The nanobody in this study covered a patch made of a helix near the N-terminus, a neighbouring strand and the loops around them, on a cupin domain-containing protein from Nannocystis sp. Every structure and binding outcome described here was computed, not measured.

Target sequence: MHHAANWIAELGLSQNPEGGYFRQYHAADFPGGPRTRPLITVIYYLLTSEAPRARMHRSSADGLHFHHAGGVLRVHSLAPDGEHRAELLGPPHAFQVVVPGGRWKAIELVEGPWALISEAVVPGWSPDDHCSADARVLERLSPAKRELLAPFVPSVGGGA

Starting nanobody: QVQLAESGGGLVQAGGSLRLSCAASGRTLDLFSMGWFRQAPGKERDFVAGITLDDGNTYYADSVKGRFTITRDNYKNTLYLQMDSLKPEDTAVYYCKGIEQDRRYGVGYDVWGQGTLVTVSS

Here is the predicted structure of the unmutated complex.
Amino acid sequence: MHHAANWIAELGLSQNPEGGYFRQYHAADFPGGPRTRPLITVIYYLLTSEAPRARMHRSSADGLHFHHAGGVLRVHSLAPDGEHRAELLGPPHAFQVVVPGGRWKAIELVEGPWALISEAVVPGWSPDDHCSADARVLERLSPAKRELLAPFVPSVGGGA
Amino acid sequence: QVQLAESGGGLVQAGGSLRLSCAASGRTLDLFSMGWFRQAPGKERDFVAGITLDDGNTYYADSVKGRFTITRDNYKNTLYLQMDSLKPEDTAVYYCKGIEQDRRYGVGYDVWGQGTLVTVSS
């Protein structure tokens, strides 16, 4: 039986500023590729009952999420026009969820005390391509969708 | 590059104690998450104990909690595993593991020692 704390120690995970725990375990270039950005980056990612949410963010890169063990995650995404998707990741649901680049993404633990996945980012993760959401991302959504997604963004008028 | 070398294994009677050491070279241990793993013959490598860099806390597998203690000596750049109240089921090759980040993209790579054998006789 694995506890969440065992995964943190076993896989050498660190707290993610946007929630949960992660470690990047792979990055690669290819010959002739850009030197300023890796072709791919891959992380372990863990959500727990104490840290059950990844806060909403966006990049131009595709995010590929692969379930390894534990409970079920719900992957939310928003298109630029506000179209919302929610997909369940983990048995008996999907083994993988892909969020195309350009969509806002948030993740929550919905079943079990923890869930462990990998996320591959293509092209690889870059701080220059990372944008954290605030409440303005939700302003054009219906009241029901704003309420649903509010936990994944900071409050309006919050400080830095 | 960090290199890890385990020592302190040996033969001990059930109920006895051993202290394993993992000497690190190339990088300081206080910059890594570190842990001990073990592998009995014919079995998968299992987590035993770890110290996380992020919060500095120690973690133990249920099978060893209360009997084993992981510690780190930053002056000697050495990780220790104190094993008390040893049982025959603790017989295994014990491995030290660290996570070394490369400079290029900050990828954390597993670095393993060569292992040290612990045999607990009944």
């Amino acid at each position: 039986m694995h506890h969440a704390a065992n995964w943190i120690a076993e896989l050498g995970l660190s707290q993610n500023p946007e929630g949960g725990y992660f470690r990047q375990y792979h990055a690669a270039d290819f010959p002739g590729g850009p030197r300023t950005r890796p072709l791919i980056t891959v992380i372990y990612y863990l959500l727990t009952s104490e840290a059950p949410r990844a806060r909403m963010h966006r990049s131009s890169a595709d995010g590929l999420h692969f379930h390894h063990a534990g409970g079920v995650l719900r992957v939310h995404s928003l298109a630029p026009d506000g179209e919302h998707r929610a997909e369940l990741l983990g048995p008996p649901h999907a083994f993988q969820v892909v969020v195309p680049g350009g969509r806002w993404k948030a993740i929550e633990l919905v079943e079990g005390p923890w869930a462990l996945i990998s996320e591959a980012v293509v092209p690889g993760w870059s701080p220059d391509d990372h944008c954290s959401a605030d409440a303005r991302v939700l302003e054009r959504l219906s009241p029901a969708k704003r309420e649903l997604l509010a936990p994944f963004v900071p409050s309006v008028g919050g400080g830095a | 590059q960090v290199q890890l070398a385990e020592s302190g294994g040996g033969l001990v009677q059930a109920g006895g104690s051993l202290r394993l050491s993992c000497a690190a070279s190339g990088r300081t241990l206080d910059l890594f998450s570190m842990g001990w793993f073990r592998q009995a013959p014919g079995k998968e490598r299992d987590f035993v104990a770890g110290i996380t860099l992020d919060d500095g806390n120690t973690y133990y597998a249920d099978s060893v909690k209360g009997r084993f203690t992981i510690t780190r000596d930053n002056y000697k750049n050495t990780l220790y595993l104190q094993m008390d109240s040893l049982k025959p089921e603790d017989t295994a090759v014990y491995y030290c593991k660290g996570i070394e980040q490369d400079r290029r993209y900050g990828v954390g790579y597993d670095v393993w020692g060569q292992g040290t054998l612990v045999t607990v006789s009944s």

Residues are numbered sequentially along each chain, without an antibody numbering scheme. The binder's F37, F47, T52 and Y59 lay against the target's helix, around A5 to E10. Its CDR3 followed the target's strand from R23 to A27 and reached the loop residue D29. Each variant was built on the template, meaning the best design so far, and compared with it.

## Variant 1: CDR2 and CDR3

D54L with G108S ranked worse. In the template, the binder's D54 had touched the target's S14 and hydrogen-bonded to the backbone of Q15, which a leucine side chain cannot do. G108 had made backbone hydrogen bonds with the target's R23 and Q24, where a serine might have crowded the chains. The variant could not be placed reliably, so its own contacts were unknown.

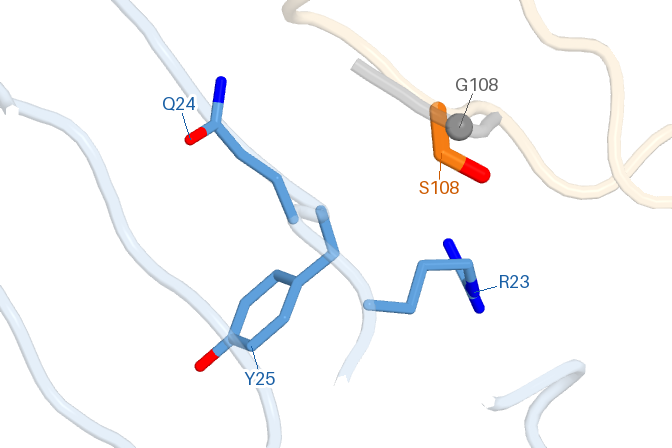
G108S overlaid on the template's pose near R23, Q24 and Y25, with old side chains gray, new ones orange and target residues blue. These views use one predicted model apiece and draw its polar contacts as dashes; a bond that most other predictions lack is treated as absent in the text.

## Variant 2: the CDR3 glycines

The modelled interaction weakened with G106Q and G108Y. G106 had only grazed the target's Q24, whereas G108 had bonded to its backbone. No dependable pose emerged. Glycine allows close approach and unusual backbone angles, and larger residues may have denied the loop both.

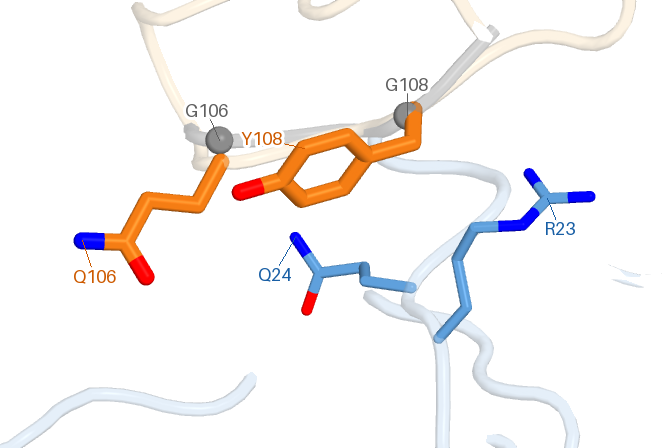
G108Y and G106Q beside the target's R23 and Q24.

## Variant 3: helix and strand contacts

Together, Y59G, I99T, Y105F and G108L ranked far worse. They removed the ring that had covered the target's A5 and A9, shrank the side chain against R23, deleted the hydroxyl bonded to D29 and put bulk beside Q24. Any of these could have contributed, and the binder's position was left uncertain.

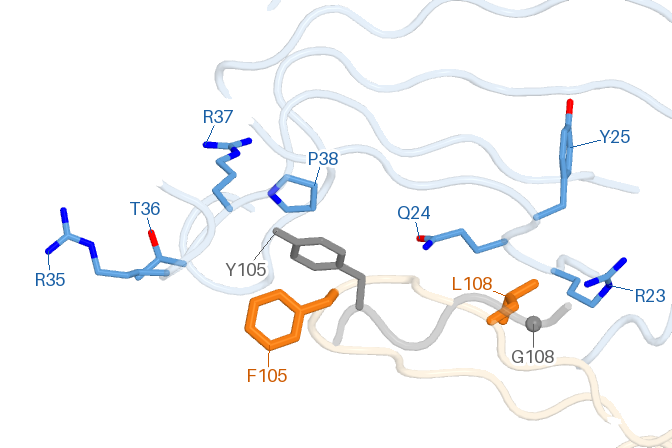
Y105F and G108L with the target's R23 to Y25 and R35 to P38.

## Variant 4: CDR1 and CDR3

S33Q and Y105D made the predicted interaction much weaker. S33 had hardly reached the target's G12, but Y105 had rested on A27, D29 and P38. Although no trustworthy pose was found, aspartate would have given up that aromatic surface and probably brought negative charge near D29.

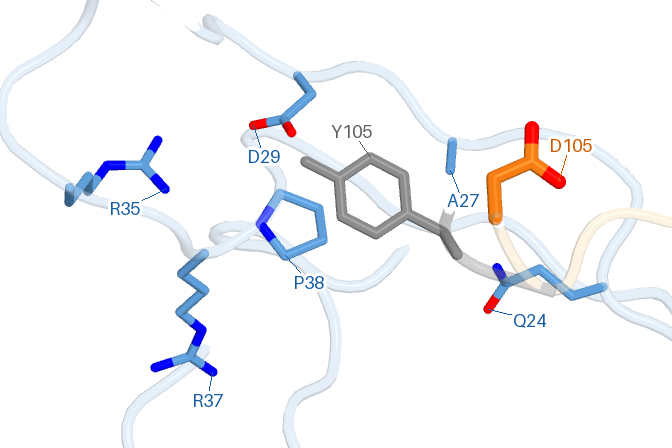
Y105D among the target's Q24, A27, D29 and P38.

## Variant 5: a hydroxyl and a glycine

The pair Y59F and G106P ranked far worse, with no settled binding position. Phenylalanine retained the ring that had lain on the target's A5 and A9. Proline, which restricts the backbone, may have distorted CDR3 near the target's Q24, but the two effects were not separated.

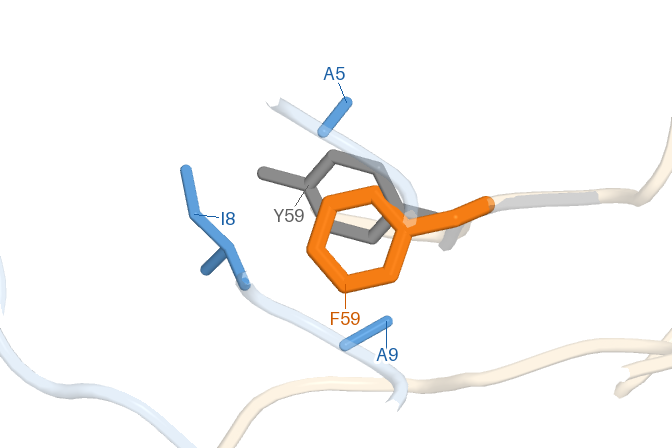
Y59F superimposed on the template's pose by the target's A5, I8 and A9.

## Variant 6: three rings and an alanine

Combining D54A, Y59W, K97H and I99W greatly weakened the modelled interaction. D54 and K97 had hydrogen-bonded to the target's backbone at Q15 and E10, which alanine's side chain cannot do and histidine might be too short to do. The tryptophans may have been too large against the target's helix and R23, though the pose was too uncertain to tell.

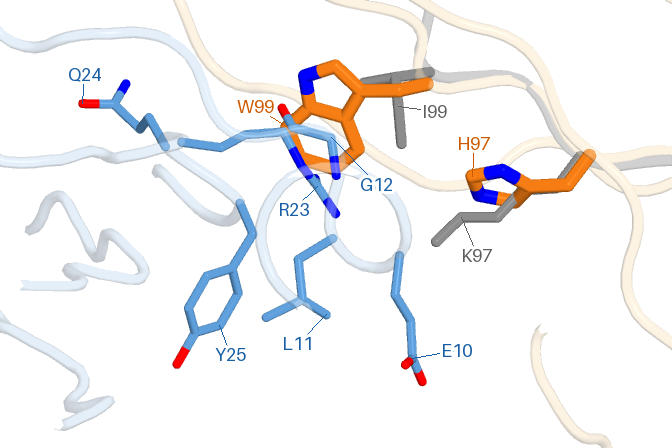
I99W and K97H laid onto the template's pose near the target's E10 to G12 and R23 to Y25.

## Variant 7: along CDR3

I99W, R103P, Y105T and V107P ranked far worse and gave no reliable complex. R103 had held no lasting contact, but I99 had leaned on the target's R23, and Y105 and V107 had covered much of the stretch from Q24 to D29. Losing the tyrosine ring while adding two prolines plausibly spoiled the loop's fit.

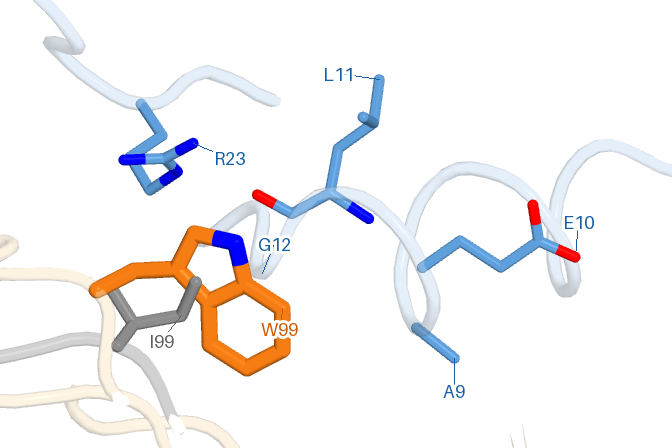
I99W near the target's A9 to G12 and R23.

## Variant 8: two phenylalanines

With R104F and Y105F, the predicted interaction was weaker. Both original residues had engaged the target's D29, R104 through a salt bridge and Y105 through a hydrogen bond. Phenylalanine can offer neither, a likely explanation that could not be checked without a clear pose.

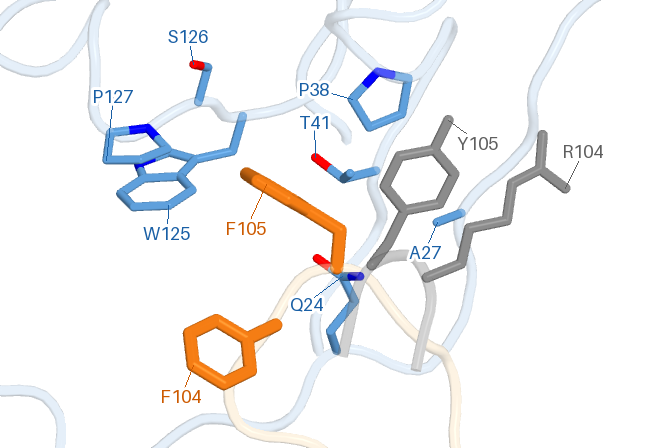
Y105F and R104F with the target's Q24, A27, P38 and W125.

## Variant 9: glycine and larger side chains

A far worse ranking followed D54G, G106L, V107F and D110Y. The set removed the side chain bonded to the target's Q15 and the acid paired with R23. It also enlarged G106 and V107, which had lain along the target's strand. Lost polar bonds and crowding were both possible causes, as the pose remained unresolved.

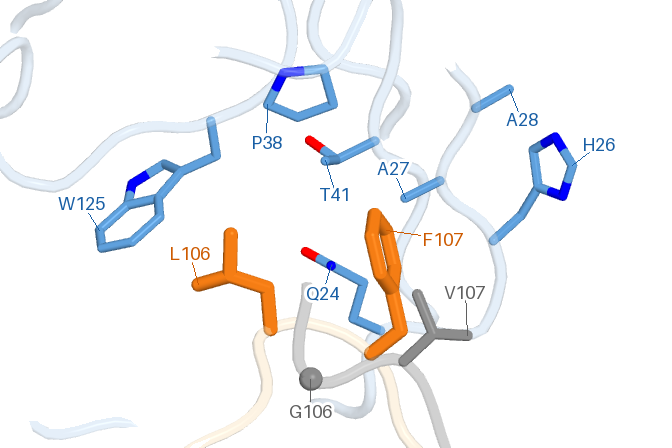
V107F and G106L overlaid on the template's pose near the target's Q24, H26 and A27.

## Variant 10: two peripheral positions

F32Y with Q101R ranked far better and became the template. Neither original residue had touched the target consistently. Y32 now packed against the target's R23, while R101 still had no stable partner.

Elsewhere, the binder's Y59 extended its packing to the target's I8, and K97 no longer sat close to the similarly charged R23. D54 lost its contacts with the target's S14 and Q15, suggesting that they were dispensable. A shift in how the binder sat may have helped, but neither mutation could be credited alone.

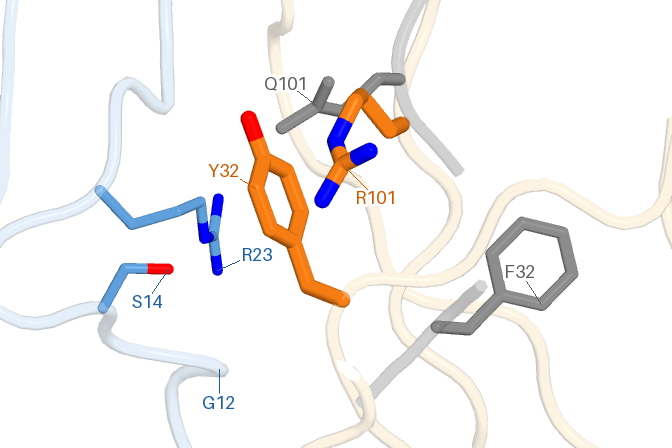
F32Y and Q101R near the target's G12, S14 and R23.

## Variant 11: all three CDRs

The modelled interaction grew stronger with L29S, S33M, T52S and I99V, and all four were carried forward. Where S33 had only brushed the target, M33 packed on I8, A9 and G12. Its long, flexible, nonpolar side chain plausibly suited these small or hydrophobic residues, although its effect was not isolated.

The binder's S52 gave up faint helix contacts, V99 retreated from the target's L11 and R23, and position 29 stayed off the interface. Y32 traded its packing on R23 for a hydrogen bond to the backbone of the target's G12. The binder's D110 regained its salt bridge with R23, while K97 again came near that positive charge.

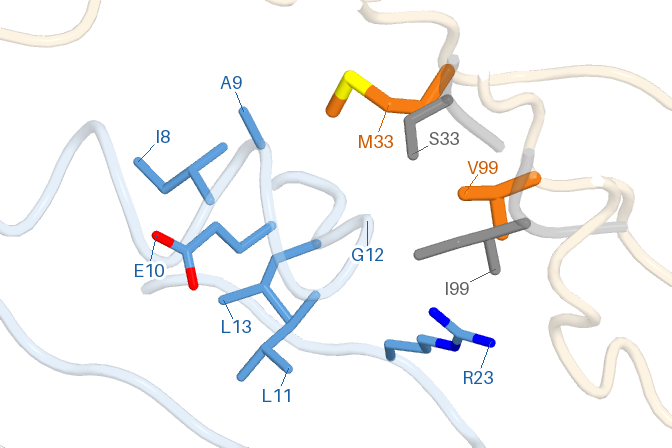
S33M and I99V beside the target's I8 to L13 and R23.

## Variant 12: positions 105 and 108

Y105R and G108Y ranked far worse than the new template, and the binder could not be positioned with confidence. Arginine might in principle have paired with the target's D29, but it sacrificed the ring on A27 and P38 and added positive charge near R35. Tyrosine at 108 again risked disturbing the backbone pairing with Q24.

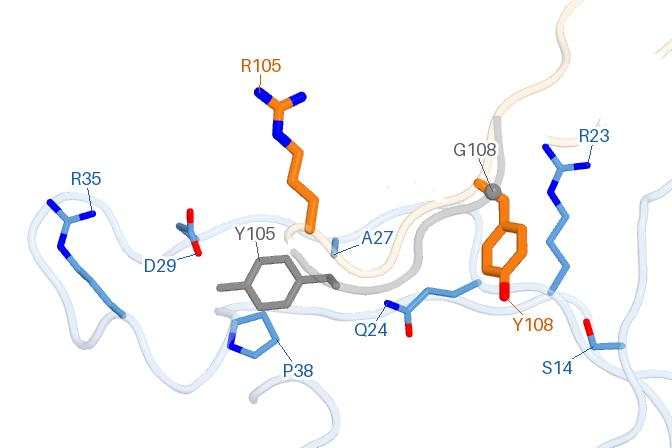
Y105R and G108Y placed on the template's pose near the target's R23, Q24, D29 and R35.

## Variant 13: positions 107 and 108

V107R plus G108Y sharply weakened the predicted interaction. Compact V107 had fitted along the target's Q24 to A27, next to the backbone bonds of G108. Two large side chains may have pushed the loop off the strand, though no credible pose showed this.

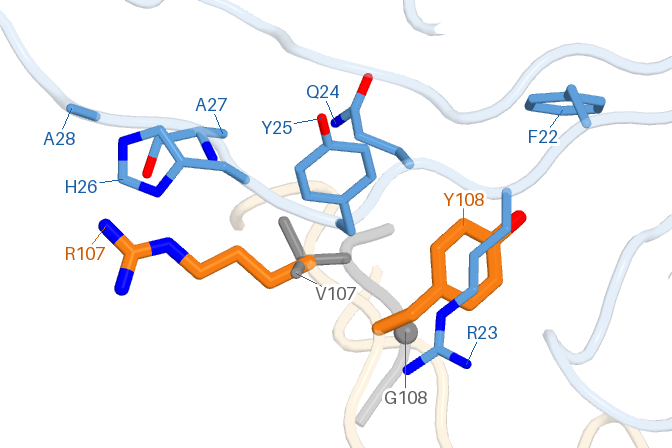
V107R and G108Y superimposed on the template's pose along the target's F22 to A28.

## Variant 14: CDR1 and three charges

Y32L, N57D, G106E and Y109R together ranked far worse. Leucine lacked the hydroxyl with which Y32 could bond to the target's G12. The other mutations placed charges where the binder had only skimmed the target's Q15, Q24 and R23, the last perhaps repelling R109. The resulting arrangement was uncertain.

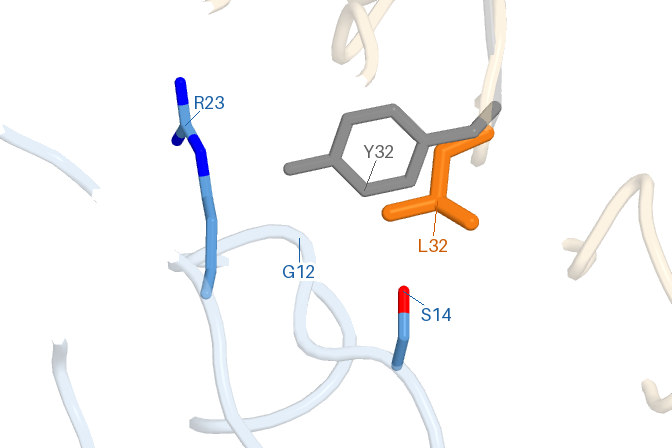
Y32L near the target's G12, S14 and R23.

## Variant 15: substitutions in CDR1 and CDR3

The modelled interaction became much weaker with Y32W, R104K, G108D and Y109F, and no firm pose resulted. The changes at 32, 104 and 109 kept aromatic character or charge. Even so, tryptophan might not reproduce the bond to the target's G12, nor lysine bridge D29 and the backbone of R35 as R104 had. Aspartate also replaced the glycine paired with Q24.

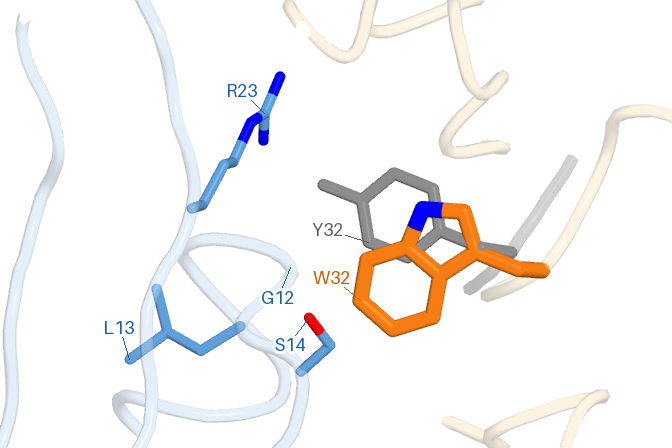
Y32W beside the target's G12 to S14 and R23.

## Variant 16: alternate CDR3 residues

R101Q, Y105S, V107Y and Y109E ranked far worse, without a well-defined complex. In the current template, R101 had hydrogen-bonded to the target's S14, while Y109 had only grazed R23. The reversion at 101 could not be judged separately, because the ring at 105 was also lost and the strand contact at 107 enlarged.

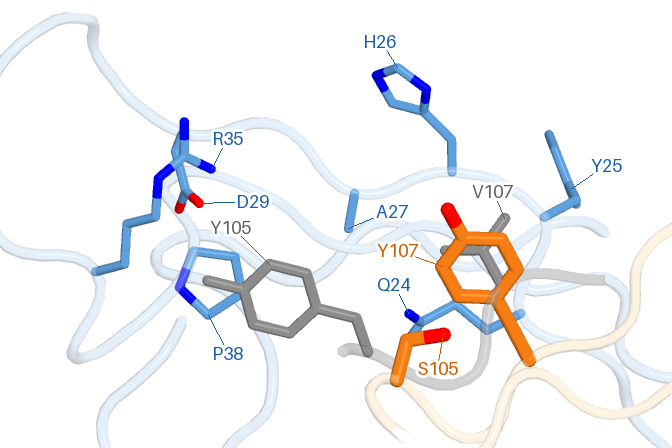
V107Y and Y105S with the target's Q24 to A27, D29 and P38.

## Variant 17: two tyrosine hydroxyls

Y59F with Y105F ranked worse. F59 still packed on the target's A5, I8 and A9. F105 kept both the backbone bond to Q24 and the packing on A27, D29 and P38, but lost the hydrogen bond to D29. That bond was the likeliest cause, although both hydroxyls were removed together.

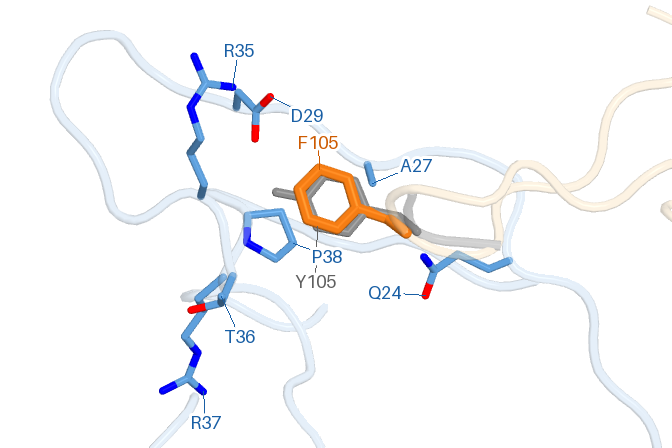
Y105F among the target's Q24, A27, D29 and P38.

## What the target wants

The best design was variant 11, carrying L29S, F32Y, S33M, T52S, I99V and Q101R. It ranked far better than the start, and its predicted interface was moderately confident.

Final nanobody: QVQLAESGGGLVQAGGSLRLSCAASGRTSDLYMMGWFRQAPGKERDFVAGISLDDGNTYYADSVKGRFTITRDNYKNTLYLQMDSLKPEDTAVYYCKGVERDRRYGVGYDVWGQGTLVTVSS

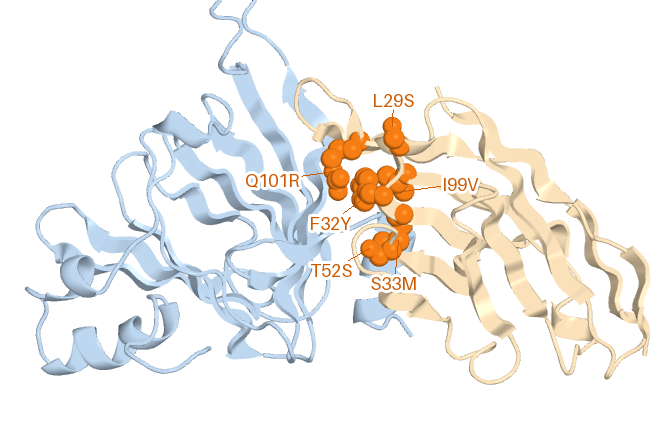
The final complex, with the target pale blue, the binder pale orange and side chains that differ from the start as orange spheres.

On the target's helix, the predictions favored nonpolar and aromatic cover from the binder's M33, F37, F47 and Y59. Hydrogen bonds surrounded this patch, from Y32, D62, K97 and R101 to the target's G12, H3, E10 and S14, respectively.

Along the target's strand, they favored a compact V107, glycines at 106 and 108, and an acidic D110 opposite R23. At the target's D29, they favored R104 for its salt bridge and Y105 for both its ring and its hydroxyl.

The changes to avoid appeared to be bulk or proline at binder positions 106 to 108 and loss of the polar partners of D29. Every variant that altered Y105 or any of positions 106 to 108 ranked worse, though always in combination with another mutation. The predicted gains came from sets that left this segment intact and added CDR1 contacts at the edge of the interface.